Researcher: The target is a homing endonuclease LAGLIDADG domain-containing protein: MITEADREDVIWLAGLLEGEGTFDLHRGKYPRVRVAMCDRDVVGRAATLFGSTIRLTLKPAPFQATWHAEISGARAVEIMTAVLPHMGARRSAKIAEVLGRAAMRKETRGSIPGPRLTRPPGLLHSSK

The starting nanobody, numbered sequentially along its chain, is: QVQLQESGGGLVQPGGSLRLSCAASGFSFLFTVLSWVRQAPGEGREWVSGITMLGTSKDYADSVKGRFTIARDNVKNTLYLLMDSLKSDDTAVYYCAKLAPGGGGYGLGNFDSWGQGTQVTVSS

Computed backbone of the complex, before any changes:
């Protein structure tokens, strides 16, 4: 269960991904969710929910430039898990396929590695 | 407006236990990776633990593994740290922190918001 405000974000993202999302395996191994559109504000909102940045791909005239957001790995699994109950049959089947293939590789290779940690140069250390 | 409010600190004897809470608002709690970070007197900040949006990954600094448990409640927008087997070295101010979008790990520079902290003192 989640808050109503977070549910609104999940449902919005599910709707976007139903129409514009791609679910696949990055390098054949890591679950990945991607969206690419000309609308920077829409892709920017998706990137915020993904926890990613956005990237611009320029194209020659007459084609419009395209904004991209994507995430891979354990975060992508969590995103797919959250949106899955709201997806149509075709996209649900694709998500299940991607998650199933990732789980088979995890069983043969152990767990997905956790985040790597380094102590940063301390912008937030307070020498302040 | 992002707000993070820690509570549950206090004075305990070595071997004791505490539960810290962090009430959060003003951001998409579900979609946010969250952490505890501590600062002992006269020292820099030390990352303690982090948890992903659904809690499928939980990570801990080596100094606290097996003694501390991170948890989140996505209905109440609250982050927890359950601290057992406390030692004097755990004496610190404990901060709740949120990871910025686009951060690649728990480096201290990747946190964009912090609470004011709650004091934990472990002393006989």
């Amino acid at each position: 269960m989640i808050t109503e405000a977070d549910r609104e974000d999940v449902i919005w993202l599910a709707g976007l991904l139903e129409g514009e999302g791609t679910f696949d395996l990055h390098r054949g191994k890591y679950p990945r969710v991607r969206v690419a559109m000309c609308d920077r504000d829409v892709v920017g909102r998706a990137a915020t929910l993904f926890g990613s940045t956005i990237r611009l791909t320029l194209k020659p005239a007459p084609f419009q430039a395209t904004w991209h957001a994507e995430i891979s790995g354990a975060r992508a699994v969590e995103i797919m898990t959250a949106v899955l109950p709201h997806m149509g049959a075709r996209r649900s089947a694709k998500i299940a396929e991607v998650l199933g293939r990732a789980a088979m590789r995890k069983e043969t290779r152990g767990s997905i590695p956790g985040p790597r940690l380094t102590r940063p140069p301390g912008l937030l250390h307070s020498s302040k | 407006q992002v707000q993070l409010q820690e509570s549950g600190g206090g004075l305990v004897q070595p071997g004791g236990s505490l539960r810290l809470s962090c009430a959060a608002s003003g951001f998409s709690f579900l979609f946010t990776v969250l952490s505890w970070v501590r600062q002992a007197p006269g020292e820099g900040r030390e990352w303690v633990s982090g948890i992903t949006m659904l809690g499928t990954s939980k990570d801990y600094a080596d100094s606290v593994k097996g003694r501390f448990t991170i948890a989140r409640d996505n209905v109440k927008n609250t982050l927890y740290l359950l601290m057992d087997s406390l030692k004097s070295d755990d004496t610190a101010v404990y901060y709740c922190a949120k990871l910025a979008p686009g951060g690649g790990g728990y480096g201290l520079g990747n946190f964009d918001s912090w609470g004011q902290g709650t004091q934990v003192t472990v002393s006989s």

Modeller: All structures and outcomes here come from computed predictions of the interface, not from measurement.

Researcher: Is S57V harmful or helpful to the complex?

Modeller: Helpful, by prediction, so this mutant replaces the start as the reference. In CDR2, Ser57 grazes target Glu78, while Val57 also brushes target Ala74. The binder shifts, its Thr56 settling against target Glu78 and its Met53 leaving target Arg75. The gain may reflect this repositioning, since valine's own contacts are slight.

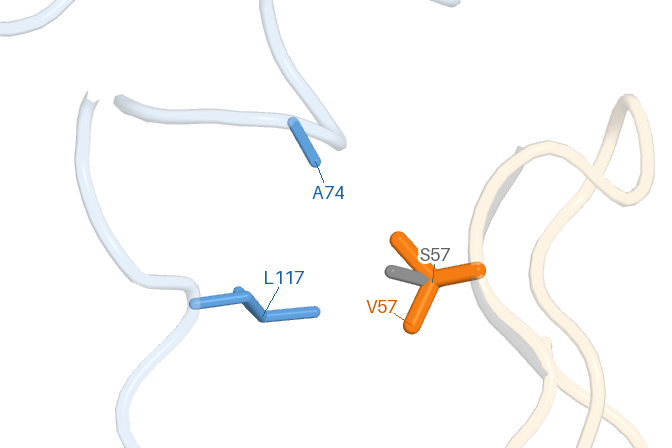
S57V, with the old binder laid onto the new pose, showing the old side chain in gray, the new in orange, and target Ala74 and Leu117 in blue. Only one of the repeated predictions is pictured each time, with dashes for its possible hydrogen bonds; a bond that most other predictions lack is treated as absent in the text.

Researcher: What does G55Y do to predicted affinity?

Modeller: Lowers it sharply. The backbone of CDR2 Gly55 hydrogen-bonds to target Glu78, and the mutant cannot be placed reliably. The loop may need glycine's compactness to approach that glutamate.

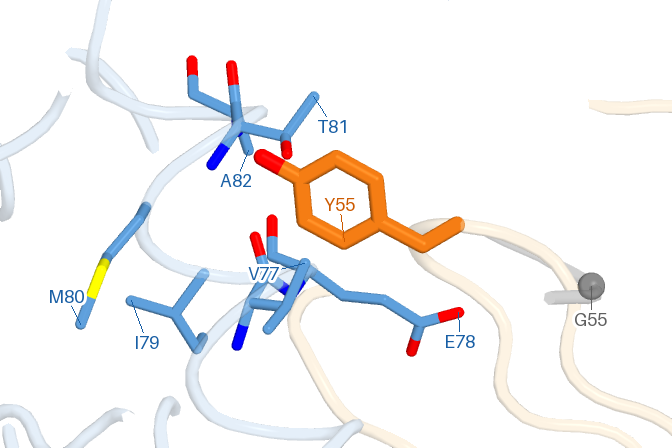
G55Y laid onto the reference pose, near target Val77 through Ala82.

Researcher: Does S28V sacrifice binding strength?

Modeller: Yes, much of the predicted strength is lost. Ser28 in CDR1 hydrogen-bonds to target Asp9. Valine has no hydroxyl to offer that carboxylate, which may partly explain why no dependable pose emerges.

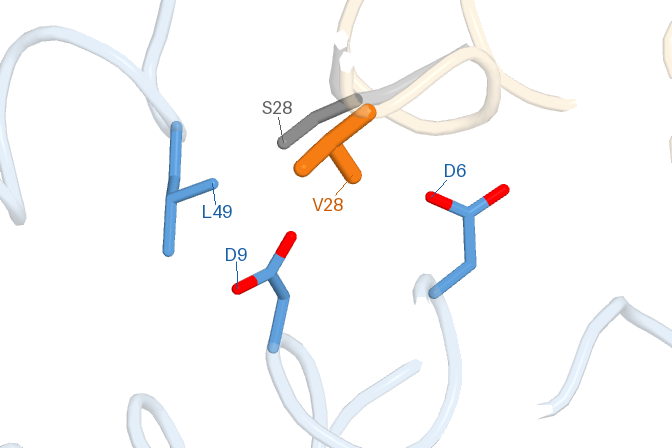
S28V laid onto the reference pose, beside target Asp6, Asp9 and Leu49.

Researcher: Should I expect Y106W to boost binding?

Modeller: Yes, a large boost is predicted, and S57V/Y106W becomes the reference. Tyr106 in CDR3 rests against target Leu123 and shares a backbone hydrogen bond with it. In a shifted pose, Trp106 instead lies against target Leu117, Arg119 and Pro120, pairing backbones with target Thr118. The larger indole probably covers this loop better. The binder's backbone hydrogen bond to target Arg75 also passes from Phe31 to Gly103, and its Pro101 loses its packing against target Gly51.

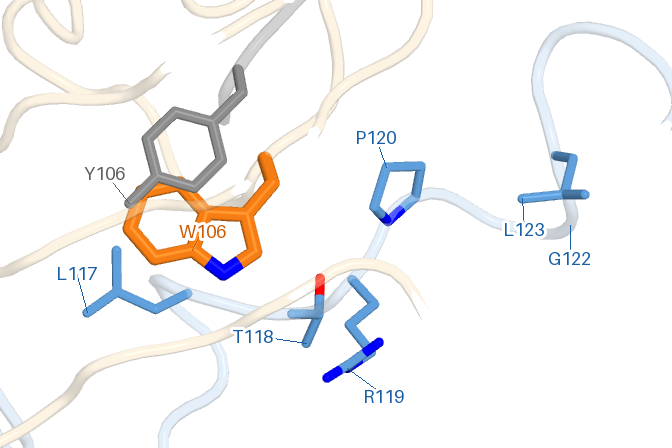
Y106W with target Leu117, Thr118, Arg119, Pro120 and Leu123.

Researcher: Briefly, what is the expected effect of M53Y?

Modeller: It is expected to diminish binding greatly. Met53 in CDR2 nestles against target Glu78 and Ile79, its backbone bonding to the glutamate. The mutant's placement is uncertain; a rigid ring may not fit where flexible methionine does.

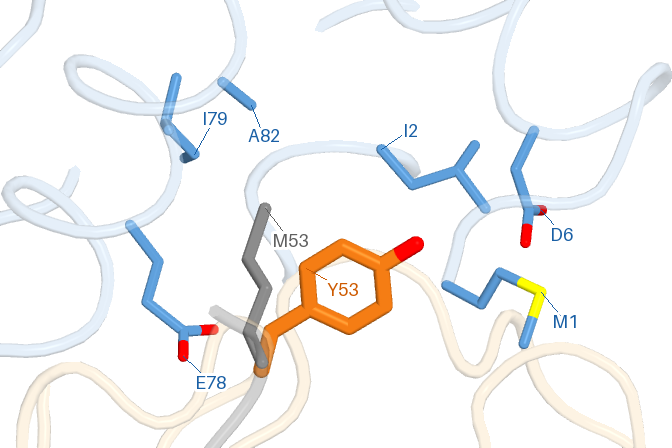
M53Y with target Ile2, Asp6, Glu78, Ile79 and Ala82.

Researcher: Verdict on T52K?

Modeller: Highly detrimental, as modelled. Thr52 in CDR2 hydrogen-bonds to target Glu78, whereas lysine yields no trustworthy complex. Its charge complements glutamate, but it is probably too long to replace a short hydroxyl contact.

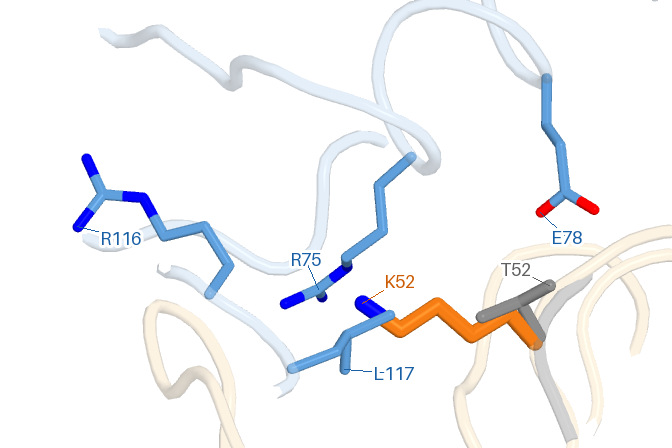
T52K laid onto the reference pose, near target Arg75, Glu78, Arg116 and Leu117.

Researcher: Does G105Y help or harm the complex?

Modeller: It is predicted to harm it badly. Gly105 in CDR3 only skims target Leu117 and Thr118, while Tyr105 presses on target Arg75 and Leu117. The binder shifts, adding packing from its Val57 to target Leu117 and its Trp106 to target Thr118, but its Gly103 loses the bond to target Arg75. The added packing apparently cannot repay that disturbance.

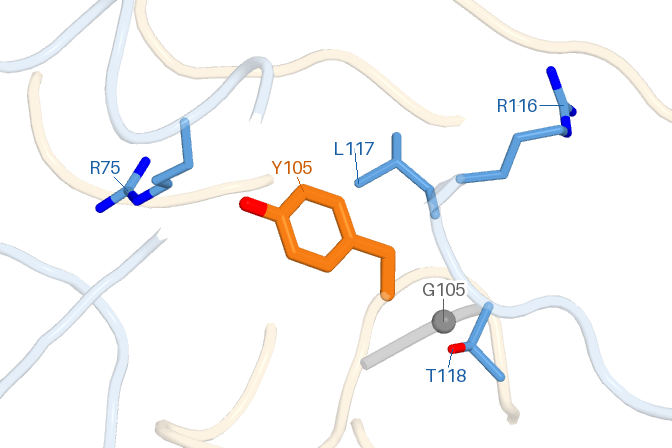
G105Y with target Arg75, Arg116, Leu117 and Thr118.

Researcher: What does F31Y do to affinity?

Modeller: Predicted affinity falls steeply. Phe31 in CDR1 sits among target Asp9, Val10, Leu13, Leu49 and Ile79. With tyrosine there is no convincing pose, perhaps because burying a hydroxyl in this mostly hydrophobic pocket is costly.

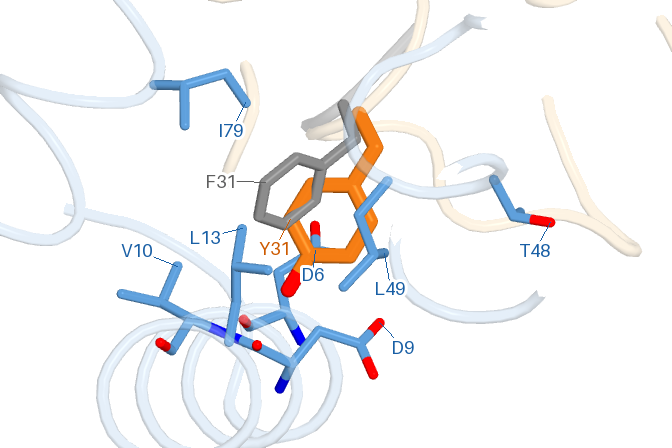
F31Y laid onto the reference pose, among target Asp9, Val10, Leu13, Leu49 and Ile79.

Researcher: Does S28A sacrifice binding strength?

Modeller: Yes, predicted strength drops. Binder Ser28's hydrogen bond to target Asp9 gives way to faint contact with target Asp6 and Asp9, and binder Phe31 loses its packing on target Leu13. Alanine and valine both lack the hydroxyl, suggesting it matters; valine's branching may explain its heavier penalty.

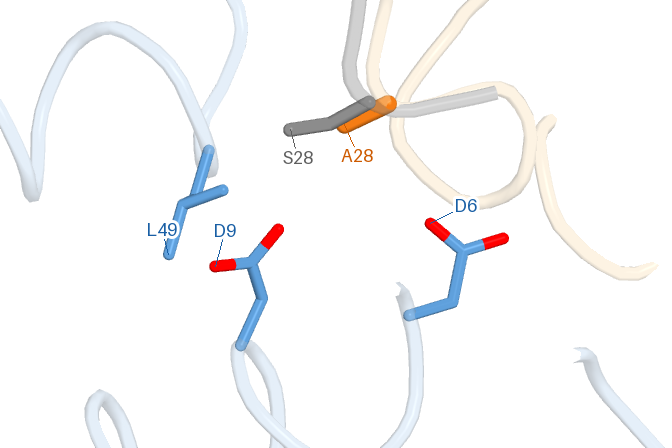
S28A beside target Asp6, Asp9 and Leu49.

Researcher: Should I expect a boost from T52Y?

Modeller: No, expect a steep decline. Binder Thr52 bonds to target Glu78, but tyrosine, despite its hydroxyl, leaves the complex unresolved. As with lysine, size is the likely obstacle.

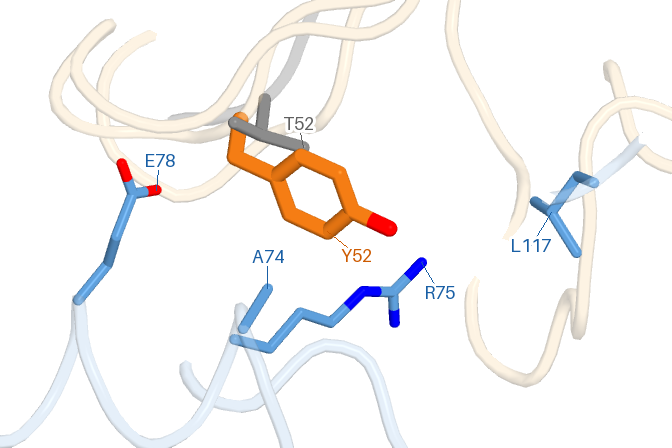
T52Y with target Ala74, Arg75, Glu78 and Leu117.

Researcher: In short, how should A100Y affect binding?

Modeller: It is expected to weaken it severely. Ala100 in CDR3 scarcely meets target Gly51, and the mutant has no reliable placement. The contacts do not explain this loss.

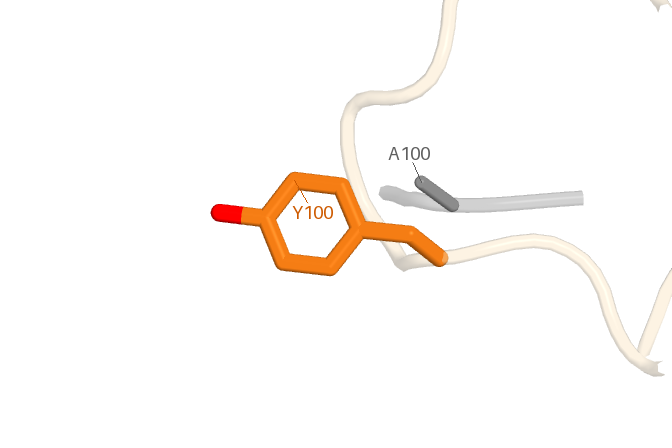
A100Y, with no target residue close enough to be drawn.

Researcher: Verdict on G104L?

Modeller: Strongly detrimental in the prediction. Gly104 in CDR3 shares a backbone hydrogen bond with target Thr118. Leucine gives no credible pose, possibly because that pairing needs glycine's small size or backbone freedom.

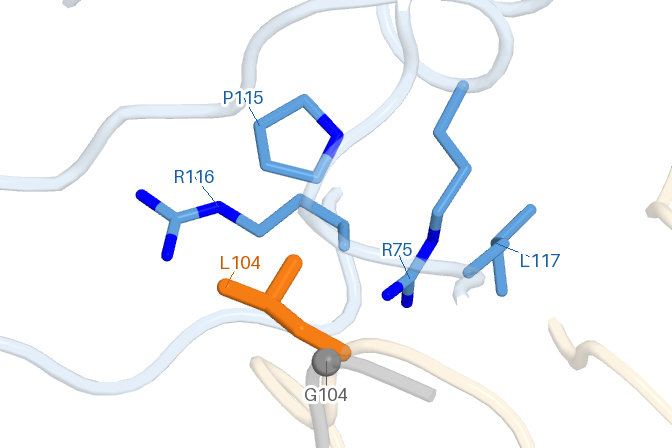
G104L laid onto the reference pose, near target Arg75, Pro115, Arg116 and Leu117.

Researcher: Is G102D harmful or helpful?

Modeller: Very harmful, as computed. Gly102 in CDR3 pairs backbones with target Gly51; Asp102 leans on target Thr53 instead. The bond to target Arg75 also reverts from binder Gly103 to Phe31, so CDR3 seems less well anchored.

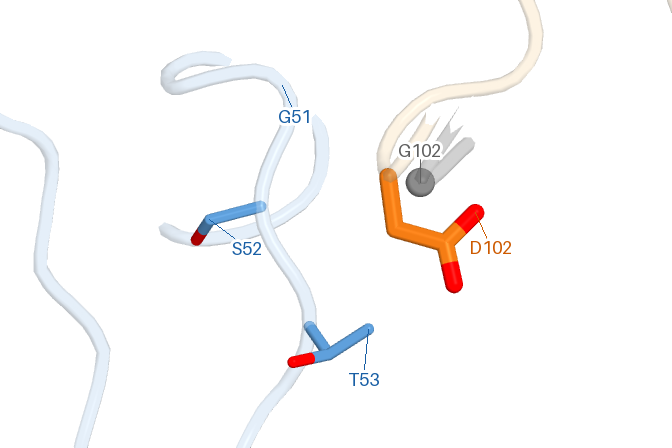
G102D beside target Gly51, Ser52 and Thr53.

Researcher: What does F31V do to predicted affinity?

Modeller: Lowers it greatly. Binder Phe31 occupies the pocket lined by target Asp9, Val10, Leu13, Leu49 and Ile79, and with valine the binder's position becomes doubtful. Valine is hydrophobic but probably too short to fill that space. Together with the tyrosine mutant, this suggests the pocket needs both bulk and a nonpolar tip.

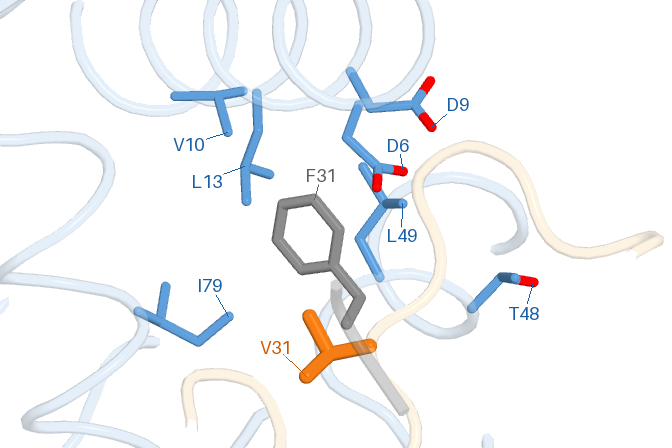
F31V laid onto the reference pose, among target Asp9, Val10, Leu13, Leu49 and Ile79.

Researcher: Does G107K sacrifice binding strength?

Modeller: Yes, a large loss is predicted. Gly107 in CDR3 lightly touches target Pro120, while Lys107 finds no lasting partner on the target. The pose moves, and target Arg75 again trades binder Gly103 for Phe31, suggesting an indirect cost through the loop's positioning.

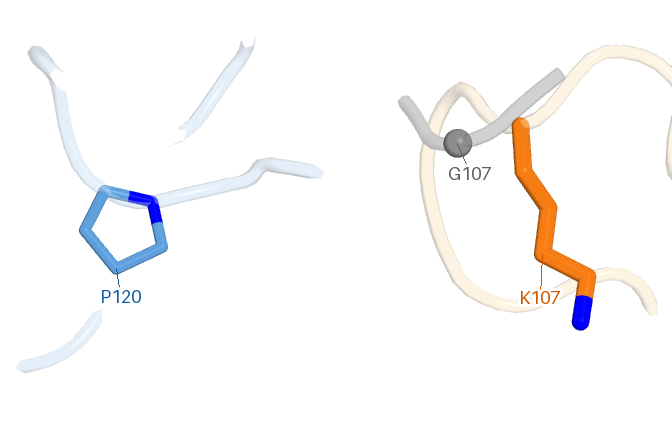
G107K near target Pro120.

Researcher: Which design comes out best overall?

Modeller: The S57V/Y106W mutant, which is predicted to bind far better than the start, with moderate confidence in its interface. Its sequence is: QVQLQESGGGLVQPGGSLRLSCAASGFSFLFTVLSWVRQAPGEGREWVSGITMLGTVKDYADSVKGRFTIARDNVKNTLYLLMDSLKSDDTAVYYCAKLAPGGGGWGLGNFDSWGQGTQVTVSS

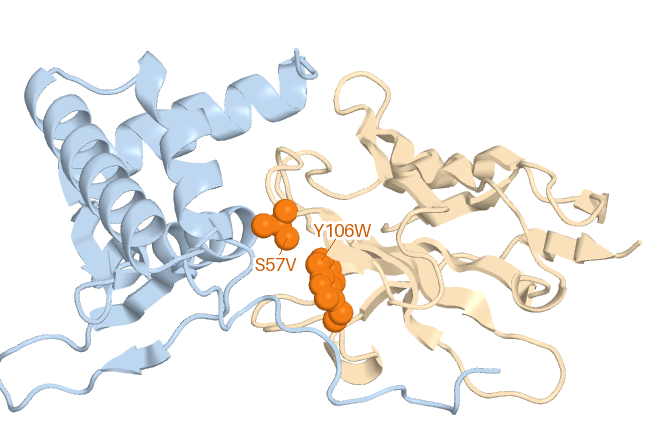
The whole complex, with the target in pale blue, the binder in pale orange, and the S57V/Y106W side chains as orange spheres.

Researcher: What does this target want from a binder?

Modeller: In CDR1, the predictions favor phenylalanine at 31 for the hydrophobic pocket and serine's hydroxyl at 28 for target Asp9. In CDR2, they favor surrounding target Glu78 with hydrogen bonds from binder residues 52 through 56, keeping a short hydroxyl side chain at 52, flexible methionine at 53 and glycine at 55, with valine preferred over serine at 57. In CDR3, they favor tryptophan at 106 against the target loop from Leu117 to Pro120, and glycines at 102, 103 and 104, whose backbones bond to target Gly51, Arg75 and Thr118.

The substitutions they disfavor remove the hydroxyl at binder position 28, shrink 31 or make it more polar, or put larger side chains at 52, 53, 55, 100, 102, 104, 105 or 107, even where the existing residue makes little contact.